# Substitutions in a minibinder against an ASCH domain-containing protein

The target is a bacterial ASCH domain-containing protein.

Target sequence: MSVAVQPPLHKANVGSSSLKKYVLTLSKNFMSTHPKAGQPTNFFIKVQQGEKIHTIRGNYELWQKRISEINNGKAVLCIREWSGKPYRSAQTELMQLNKVGLQKIEWTPLGWFIDGVESDVRTKKLARNDGLSLEDFAAWFKGGIVMEDKYNMEPMAIIHFTDFRY

Starting binder sequence: MTRKERIKAILKEVIAEVGAEPPEELLDEAADAVLAESGITEEMVRAAAKQTLHDQGNIFGSPDDFYEFIQDFIDTLLEAKEAQ

Computed backbone of the complex, before any changes:
């Protein structure tokens, strides 16, 4: 029962087929690159419950362009997950967003920088907001292609589902 | 090598051009999606993968980025099939 709090900008259901849709797919399970491979992430439920308030994706420039279009009313962000096997099952759509936050994050040997400024943000807080324990967050990104055994040198996008900002 | 193994190898090779290694289970699902279609050649697979990589740039900072890459790859491949 959530009558005490209005839902976030839902899920702004635009309903118009003339608006471009950008799909953001949430992983149902930890992948083979993670020690918990095959276990559920529960990201979909965590987003629904306001526990996972952002996601972190590569290709900052691509997401900057997409989010600019979303925030200018030319597109919507569709948060989805596969109902079964990827690409061969229907996707379940959790929400559509017509307002999305964006921050640039860079992980360097000197620490991390958010929007070009060295951040004192605790990794545990970043992980929690991404819907992961600190340990799972570290394994998630260190197991990535660019971060396999070092800091990711390419900028990444923090894609905010809420008004929270670092 | 089976056709599935060759399709997976092509995707892996193209993605390796940016120093990335996709999760094996997503390669499996991508190859199965390709095999569900008729009239798809290996050259079409390679071309669609390269086009998708070009259009998206560096998208491999997170394992999640592969979901969106593969969806775009499949869409590009099916568009190429319809253009034949």
């Amino acid at each position: 029962m959530s009558v005490a709090v209005q839902p976030p900008l839902h899920k702004a259901n635009v309903g118009s087929s003339s608006l471009k849709k950008y799909v953001l797919t949430l992983s149902k399970n930890f992948m083979s690159t993670h020690p918990k491979a095959g276990q559920p992430t529960n990201f979909f439920i965590k987003v629904q419950q306001g526990e996972k308030i952002h996601t972190i994706r590569g290709n900052y420039e691509l997401w900057q362009k997409r989010i600019s279009e979303i925030n200018n009313g030319k597109a919507v962000l569709c948060i989805r997950e596969w109902s079964g096997k990827p690409y061969r099952s229907a996707q379940t759509e959790l929400m559509q967003l017509n307002k999305v936050g964006l921050q640039k994050i860079e992980w360097t040997p000197l620490g991390w920088f958010i929007d070009g400024v060295e951040s004192d943000v605790r990794t545990k807080k970043l992980a929690r907001n991404d819907g992961l324990s600190l340990e799972d967050f570290a394994a998630w990104f260190k197991g990535g292609i660019v971060m396999e055994d070092k800091y990711n040198m390419e900028p990444m996008a923090i894609i905010h589902f809420t008004d929270f900002r670092y | 090598m089976t056709r599935k193994e060759r399709i997976k190898a092509i995707l892996k090779e193209v993605i390796a051009e940016v120093g990335a290694e996709p999760p094996e289970e997503l390669l499996d699902e991508a190859a199965d999606a390709v095999l569900a279609e008729s009239g798809i050649t290996e050259e079409m697979v390679r071309a669609a993968a390269k086009q998708t990589l070009h259009d998206q740039g560096n998208i491999f900072g997170s394992p999640d980025d592969f979901y969106e890459f593969i969806q775009d790859f499949i869409d590009t491949l099916l568009e190429a099939k319809e253009a034949q």

All structures and binding effects described here are computational predictions, not laboratory measurements.

## Helix 4 beside target Tyr87

The binder substitution Ile74Val is predicted to diminish binding relative to the starting design, which remains the baseline. Ile74 rests against target Tyr87, whereas valine keeps no stable target contact, probably because it is too short to reach the ring.

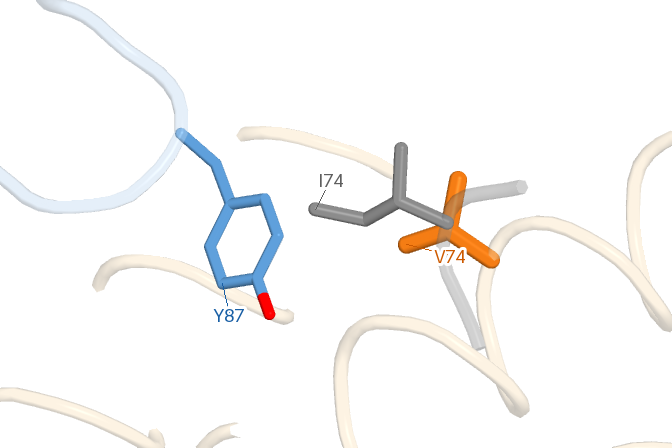
Ile74Val beside target Tyr87, with the old side chain in gray, the new one in orange and target residues in blue. Here and below, any dashes link polar atoms that lie close in one sampled model; a bond that most other predictions lack is treated as absent in the text.

With Ile70Val, predicted binding is essentially unchanged, and the baseline stands. Valine still lies against target Tyr87, as isoleucine does, so this position appears able to spare a carbon.

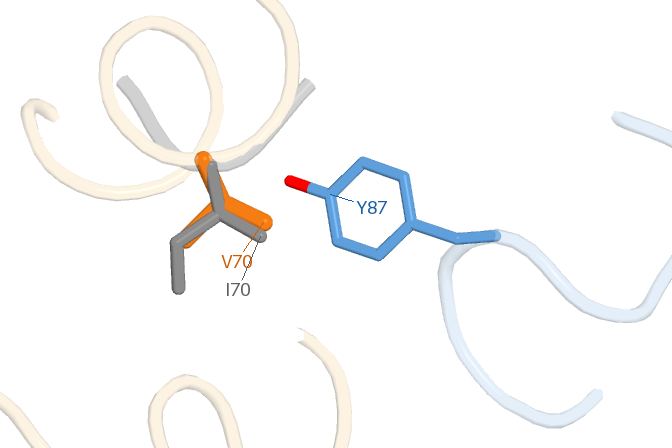
Ile70Val next to target Tyr87.

## Helix 4 and the flanks of the interface

Glu68Lys makes predicted binding much weaker and is discarded. Glu68 forms a salt bridge with target Arg57 and touches target Trp63, while the mutant cannot be placed reliably on the target. A positive charge near the target's Arg57 and Arg66 is probably repelled.

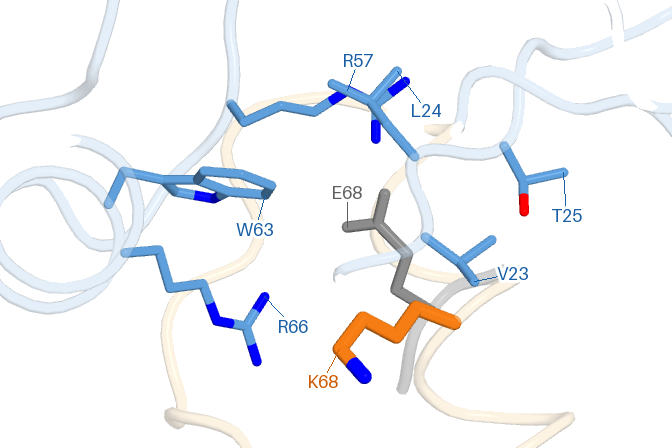
Glu68Lys with target Arg57, Trp63 and Arg66.

Together, Gly19Leu and Ser62Trp are predicted to diminish binding sharply, and neither is kept. Gly19 has no lasting target contact, whereas Ser62 hydrogen-bonds to target Trp140. The mutant's binding mode is uncertain. Tryptophan could crowd the interface, or leucine could strain the loop at position 19, but their effects cannot be separated.

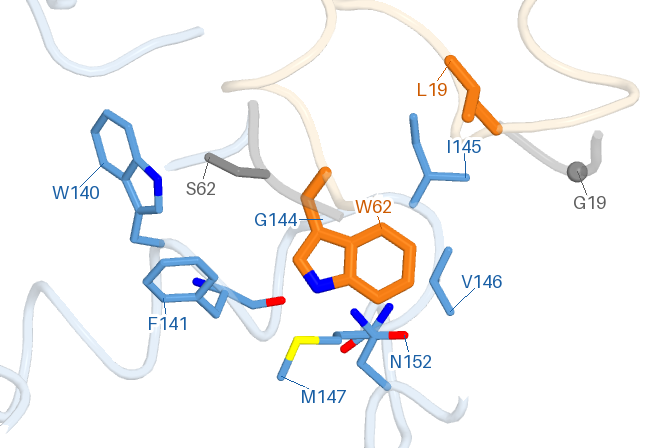
The Gly19Leu and Ser62Trp mutant laid onto the baseline pose, near target Trp140, Phe141 and Ile145.

For Leu26Phe in helix 2, predicted binding is weaker, so leucine stays. Both side chains lie against target Met31, and binder Pro23 even gains a contact with target Thr33. The contacts do not explain the decline.

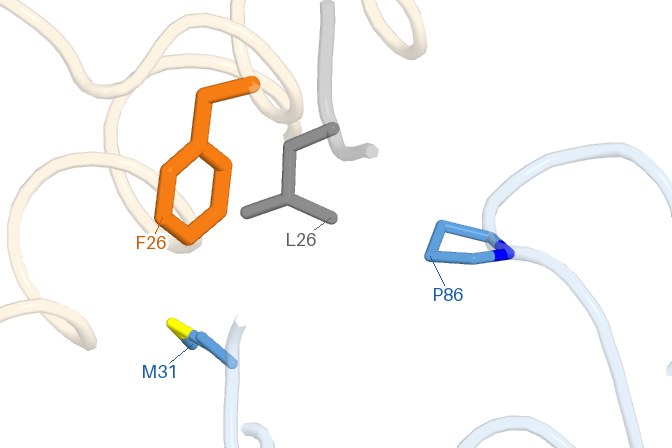
Leu26Phe beside target Met31 and Pro86.

Phe66Glu is predicted to diminish binding greatly and is set aside. Phe66 only grazes target Tyr87, yet the mutant has no dependable modelled position. The ring may support the binder's own hydrophobic core, where a charge would be costly.

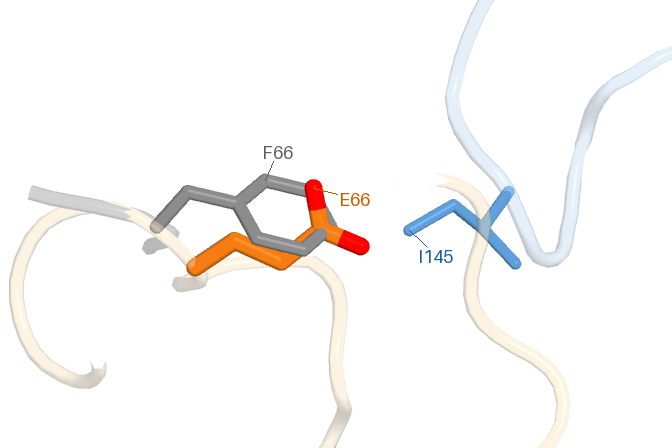
Phe66Glu laid onto the baseline pose, with target Ile145.

Combining Gln56His with Ser62Asp gives weaker predicted binding, leaving the baseline in place. His56 preserves the backbone hydrogen bond to target Asn59 and the contact with target Leu62. Asp62 keeps the hydrogen bond to target Trp140 and now presses against that residue and target Phe141. A charge beside these aromatic rings may be unfavorable, but neither substitution is tested alone.

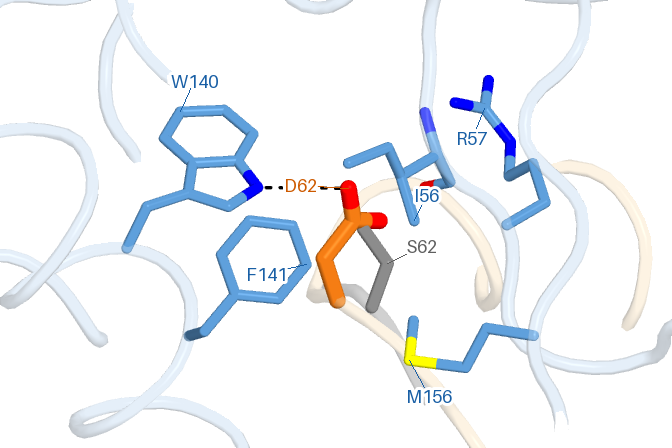
Ser62Asp with target Arg57, Trp140 and Phe141.

## Helix 4 facing target Ser27, Trp140 and Arg66

Predicted binding is far weaker with Asp64Trp, which is dropped. Asp64 hydrogen-bonds to target Ser27, forms a salt bridge with target Arg57 and sits against target Trp140. The mutant yields no reliable complex, plausibly because a large neutral ring cannot replace this compact polar network.

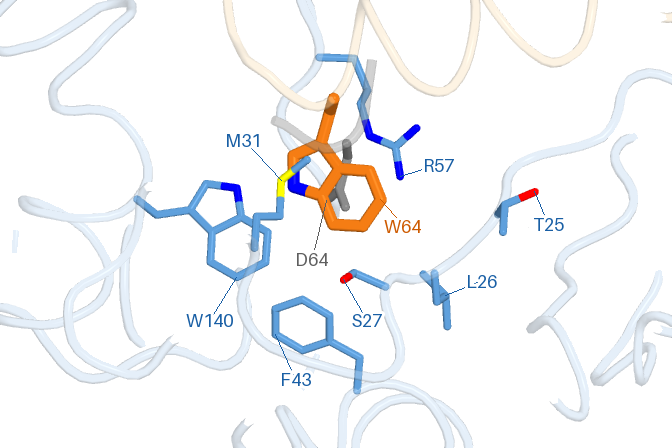
Asp64Trp among target Ser27, Arg57 and Trp140.

Pro63Glu is predicted to diminish binding severely, and proline is retained. At the start of helix 4, Pro63 nestles against target Met31 and Trp140, while the mutant's placement is unresolved. Glutamate probably suits these nonpolar neighbors poorly and lacks proline's rigidity.

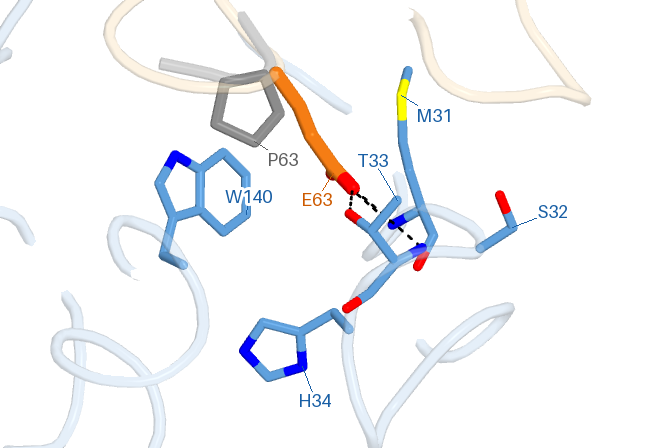
Pro63Glu near target Met31 and Trp140.

When Gln56Met accompanies Asp64Val, predicted binding is much weaker, and the pair is not adopted. No trustworthy arrangement emerges to compare with the contacts of Gln56 (target Asn59 and Leu62) or Asp64 (target Ser27, Arg57 and Trp140). Losing the carboxylate at position 64 is a likely cause, consistent with Asp64Trp, although methionine may contribute.

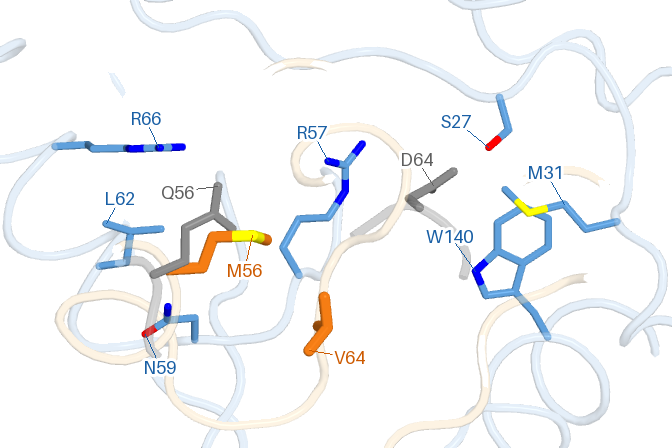
Gln56Met and Asp64Val laid onto the baseline pose, with target Ser27, Arg57, Asn59 and Leu62.

Tyr67Gln is predicted to boost binding and becomes the new baseline. Tyrosine lies against target Thr25, Ser27, Met31, Trp82 and Pro86. Glutamine gives up this packing, adds a hydrogen bond to target Ser27 and keeps the backbone hydrogen bond to target Tyr87. Binder Gln71 also gains a hydrogen bond to target Thr25, and binder Glu68 a salt bridge with target Arg66, although some contacts elsewhere lapse. The slimmer amide may let the helix settle better against these polar groups.

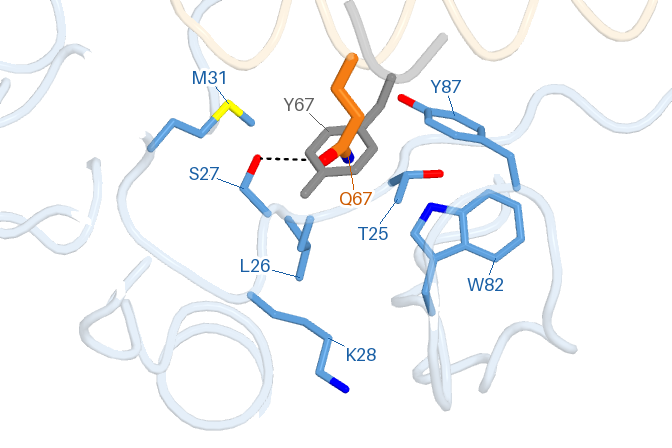
Tyr67Gln with target Thr25, Ser27, Met31, Trp82 and Tyr87.

Against this baseline, Asp72Pro gives far weaker predicted binding and is rejected. The salt bridge from Asp72 to target Arg66 disappears, as does the one from binder Glu68. Proline lacks a backbone amide hydrogen and probably distorts helix 4, so the cost may go beyond the missing charge.

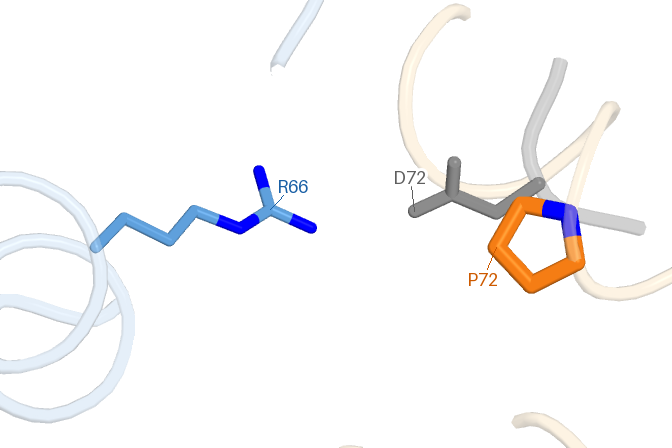
Asp72Pro opposite target Arg66.

## Helix 2 and the loop before helix 4

With Ala36Glu and Gly61Ile together, predicted binding is stronger, and both enter the baseline. Ala36 has no persistent target contact, whereas Glu36 forms a salt bridge with target Arg88. Gly61 only brushes target Phe141 and Met156, but Ile61 packs against both and against target Ile56, Arg57 and Gly58. Charge pairing and the filling of a largely hydrophobic recess are both plausible benefits, and their shares are unknown.

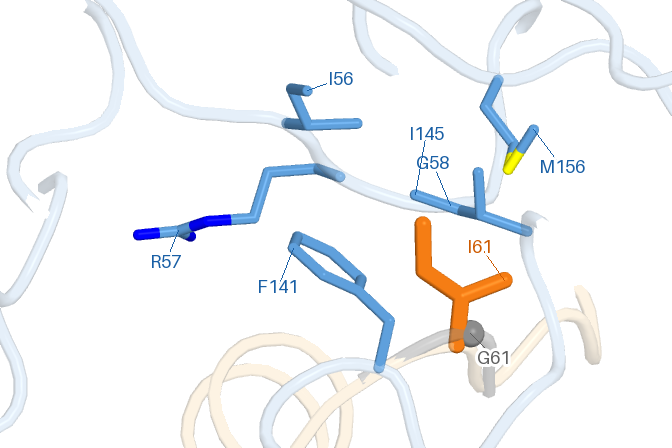
Gly61Ile among target Ile56, Arg57, Gly58, Phe141, Ile145 and Met156.

Ile59Thr is predicted to boost binding and is carried forward. Like isoleucine, threonine touches target Gly58 and Asn59 and makes a backbone hydrogen bond to the latter. It also turns a simple contact with target Glu154 into a hydrogen bond, suggesting that a hydroxyl suits this carboxylate better than a hydrocarbon does. Elsewhere, binder Gln71 gains a hydrogen bond to the backbone of target Val23.

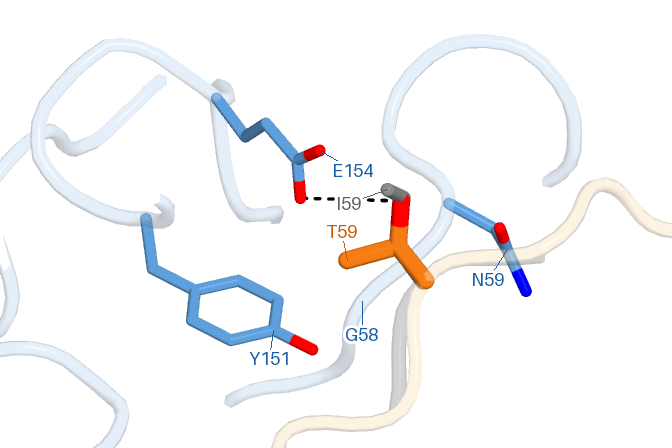
Ile59Thr with target Gly58, Asn59 and Glu154.

Phe60Glu leaves predicted binding much weaker, so the baseline holds. Phe60 has no consistent target contact, and the mutant docks differently. Glu60 then forms salt bridges with target Lys52 and Arg57, but lies against target Phe43, Trp140 and Phe141 and near the like charge of target Asp130. Phenylalanine may hold the binder loop in shape, and the new contacts appear not to make up for the lost arrangement.

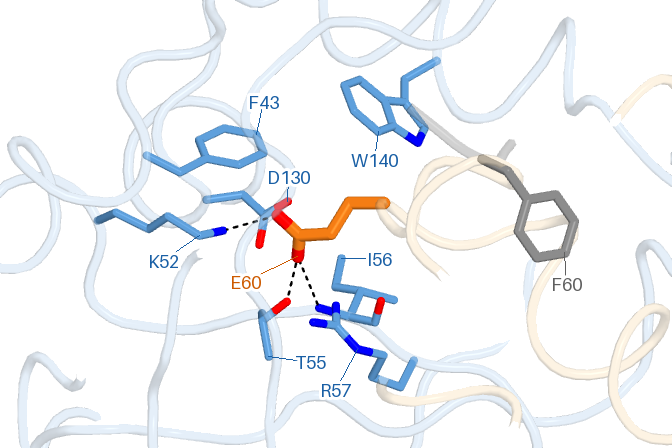
Phe60Glu with the baseline binder laid onto the mutant's pose, showing target Phe43, Lys52, Arg57, Asp130 and Trp140.

## Helix 4 and the adjoining loop

Pro63Gly paired with Glu68Tyr is predicted to diminish binding markedly and is not retained. In the baseline, Pro63 contacts target Met31 and Trp140, while Glu68 bridges target Arg57 and Arg66 and touches target Trp63. The mutant cannot be positioned with confidence. Glycine may loosen the helix start or tyrosine may be too bulky, and the pair does not distinguish these possibilities.

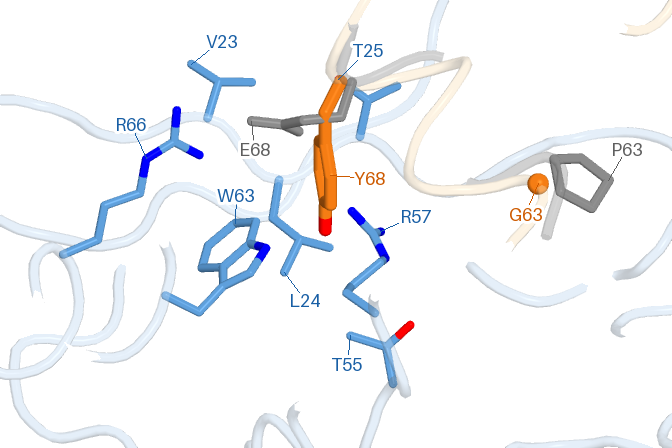
Pro63Gly and Glu68Tyr laid onto the baseline pose, with target Arg57, Trp63 and Arg66.

For Thr59Gly with Gln67Lys, predicted binding is far weaker, and the baseline is kept. Gly59 loses the hydrogen bonds to target Asn59 and Glu154. Gln67, by now hydrogen-bonded to the backbone of target Thr25 as well as to target Tyr87, gives way to a lysine that merely rests on target Ser27. Either loss could matter, as could the added positive charge near a basic target surface.

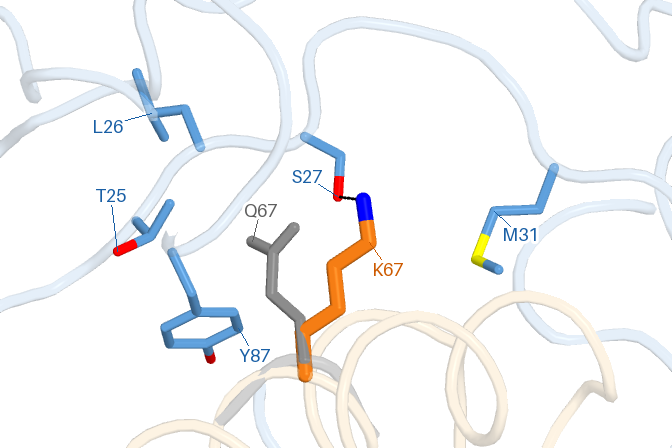
Gln67Lys near target Thr25, Ser27 and Tyr87.

Glu68Ala has no appreciable effect on predicted binding and is not adopted. Alanine scarcely reaches target Arg57, giving up the salt bridges to target Arg57 and Arg66 and the contact with target Trp63. These interactions therefore seem dispensable, which suggests that Glu68Lys suffers from what lysine introduces more than from the loss of glutamate.

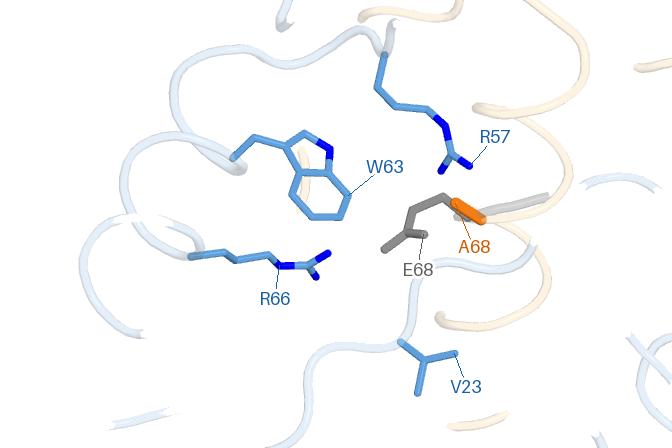
Glu68Ala with target Val23, Arg57, Trp63 and Arg66.

## The whole interface

The best design carries Ala36Glu, Ile59Thr, Gly61Ile and Tyr67Gln. Its predicted binding is much stronger than that of the starting design, and its interface is modelled with confidence.

Final binder sequence: MTRKERIKAILKEVIAEVGAEPPEELLDEAADAVLEESGITEEMVRAAAKQTLHDQGNTFISPDDFQEFIQDFIDTLLEAKEAQ

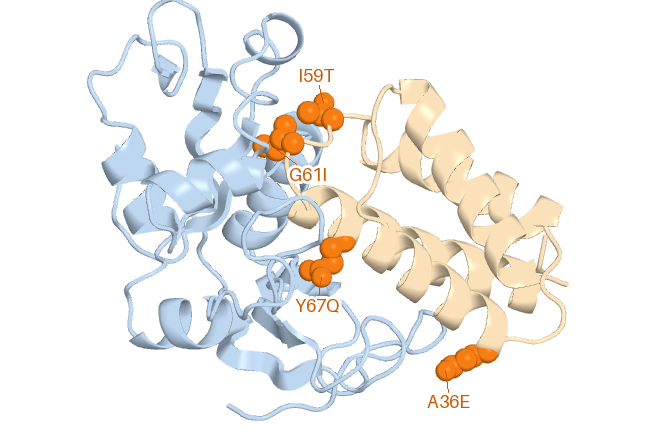
The final complex, with the target in pale blue, the binder in pale orange and side chains that differ from the start as orange spheres.

The predictions favor an interface carried by helix 4 and the loop before it. They favor proline at binder position 63 against target Met31 and Trp140, aspartate at 64 for target Ser27 and Arg57, and glutamine over tyrosine at 67 near target Thr25. Threonine at 59 supplies a hydroxyl to target Glu154. Target Tyr87 is best served by aliphatic side chains, with isoleucine's reach preferred at 74 and valine sufficient at 70.

Isoleucine at 61, in the recess by target Phe141 and Met156, and glutamate at 36, facing target Arg88, are favored as a pair. Binder Glu29, Asp32 and Asp72 also meet basic target residues, although position 68 tolerates alanine.

The predictions argue against lysine at 68, tryptophan at 64, glutamate at 63, phenylalanine at 26 and proline at 72 within the helix. They also discourage putting an acidic residue in place of Phe60 or Phe66, which hardly contact the target but may maintain the shape that the binder presents to it.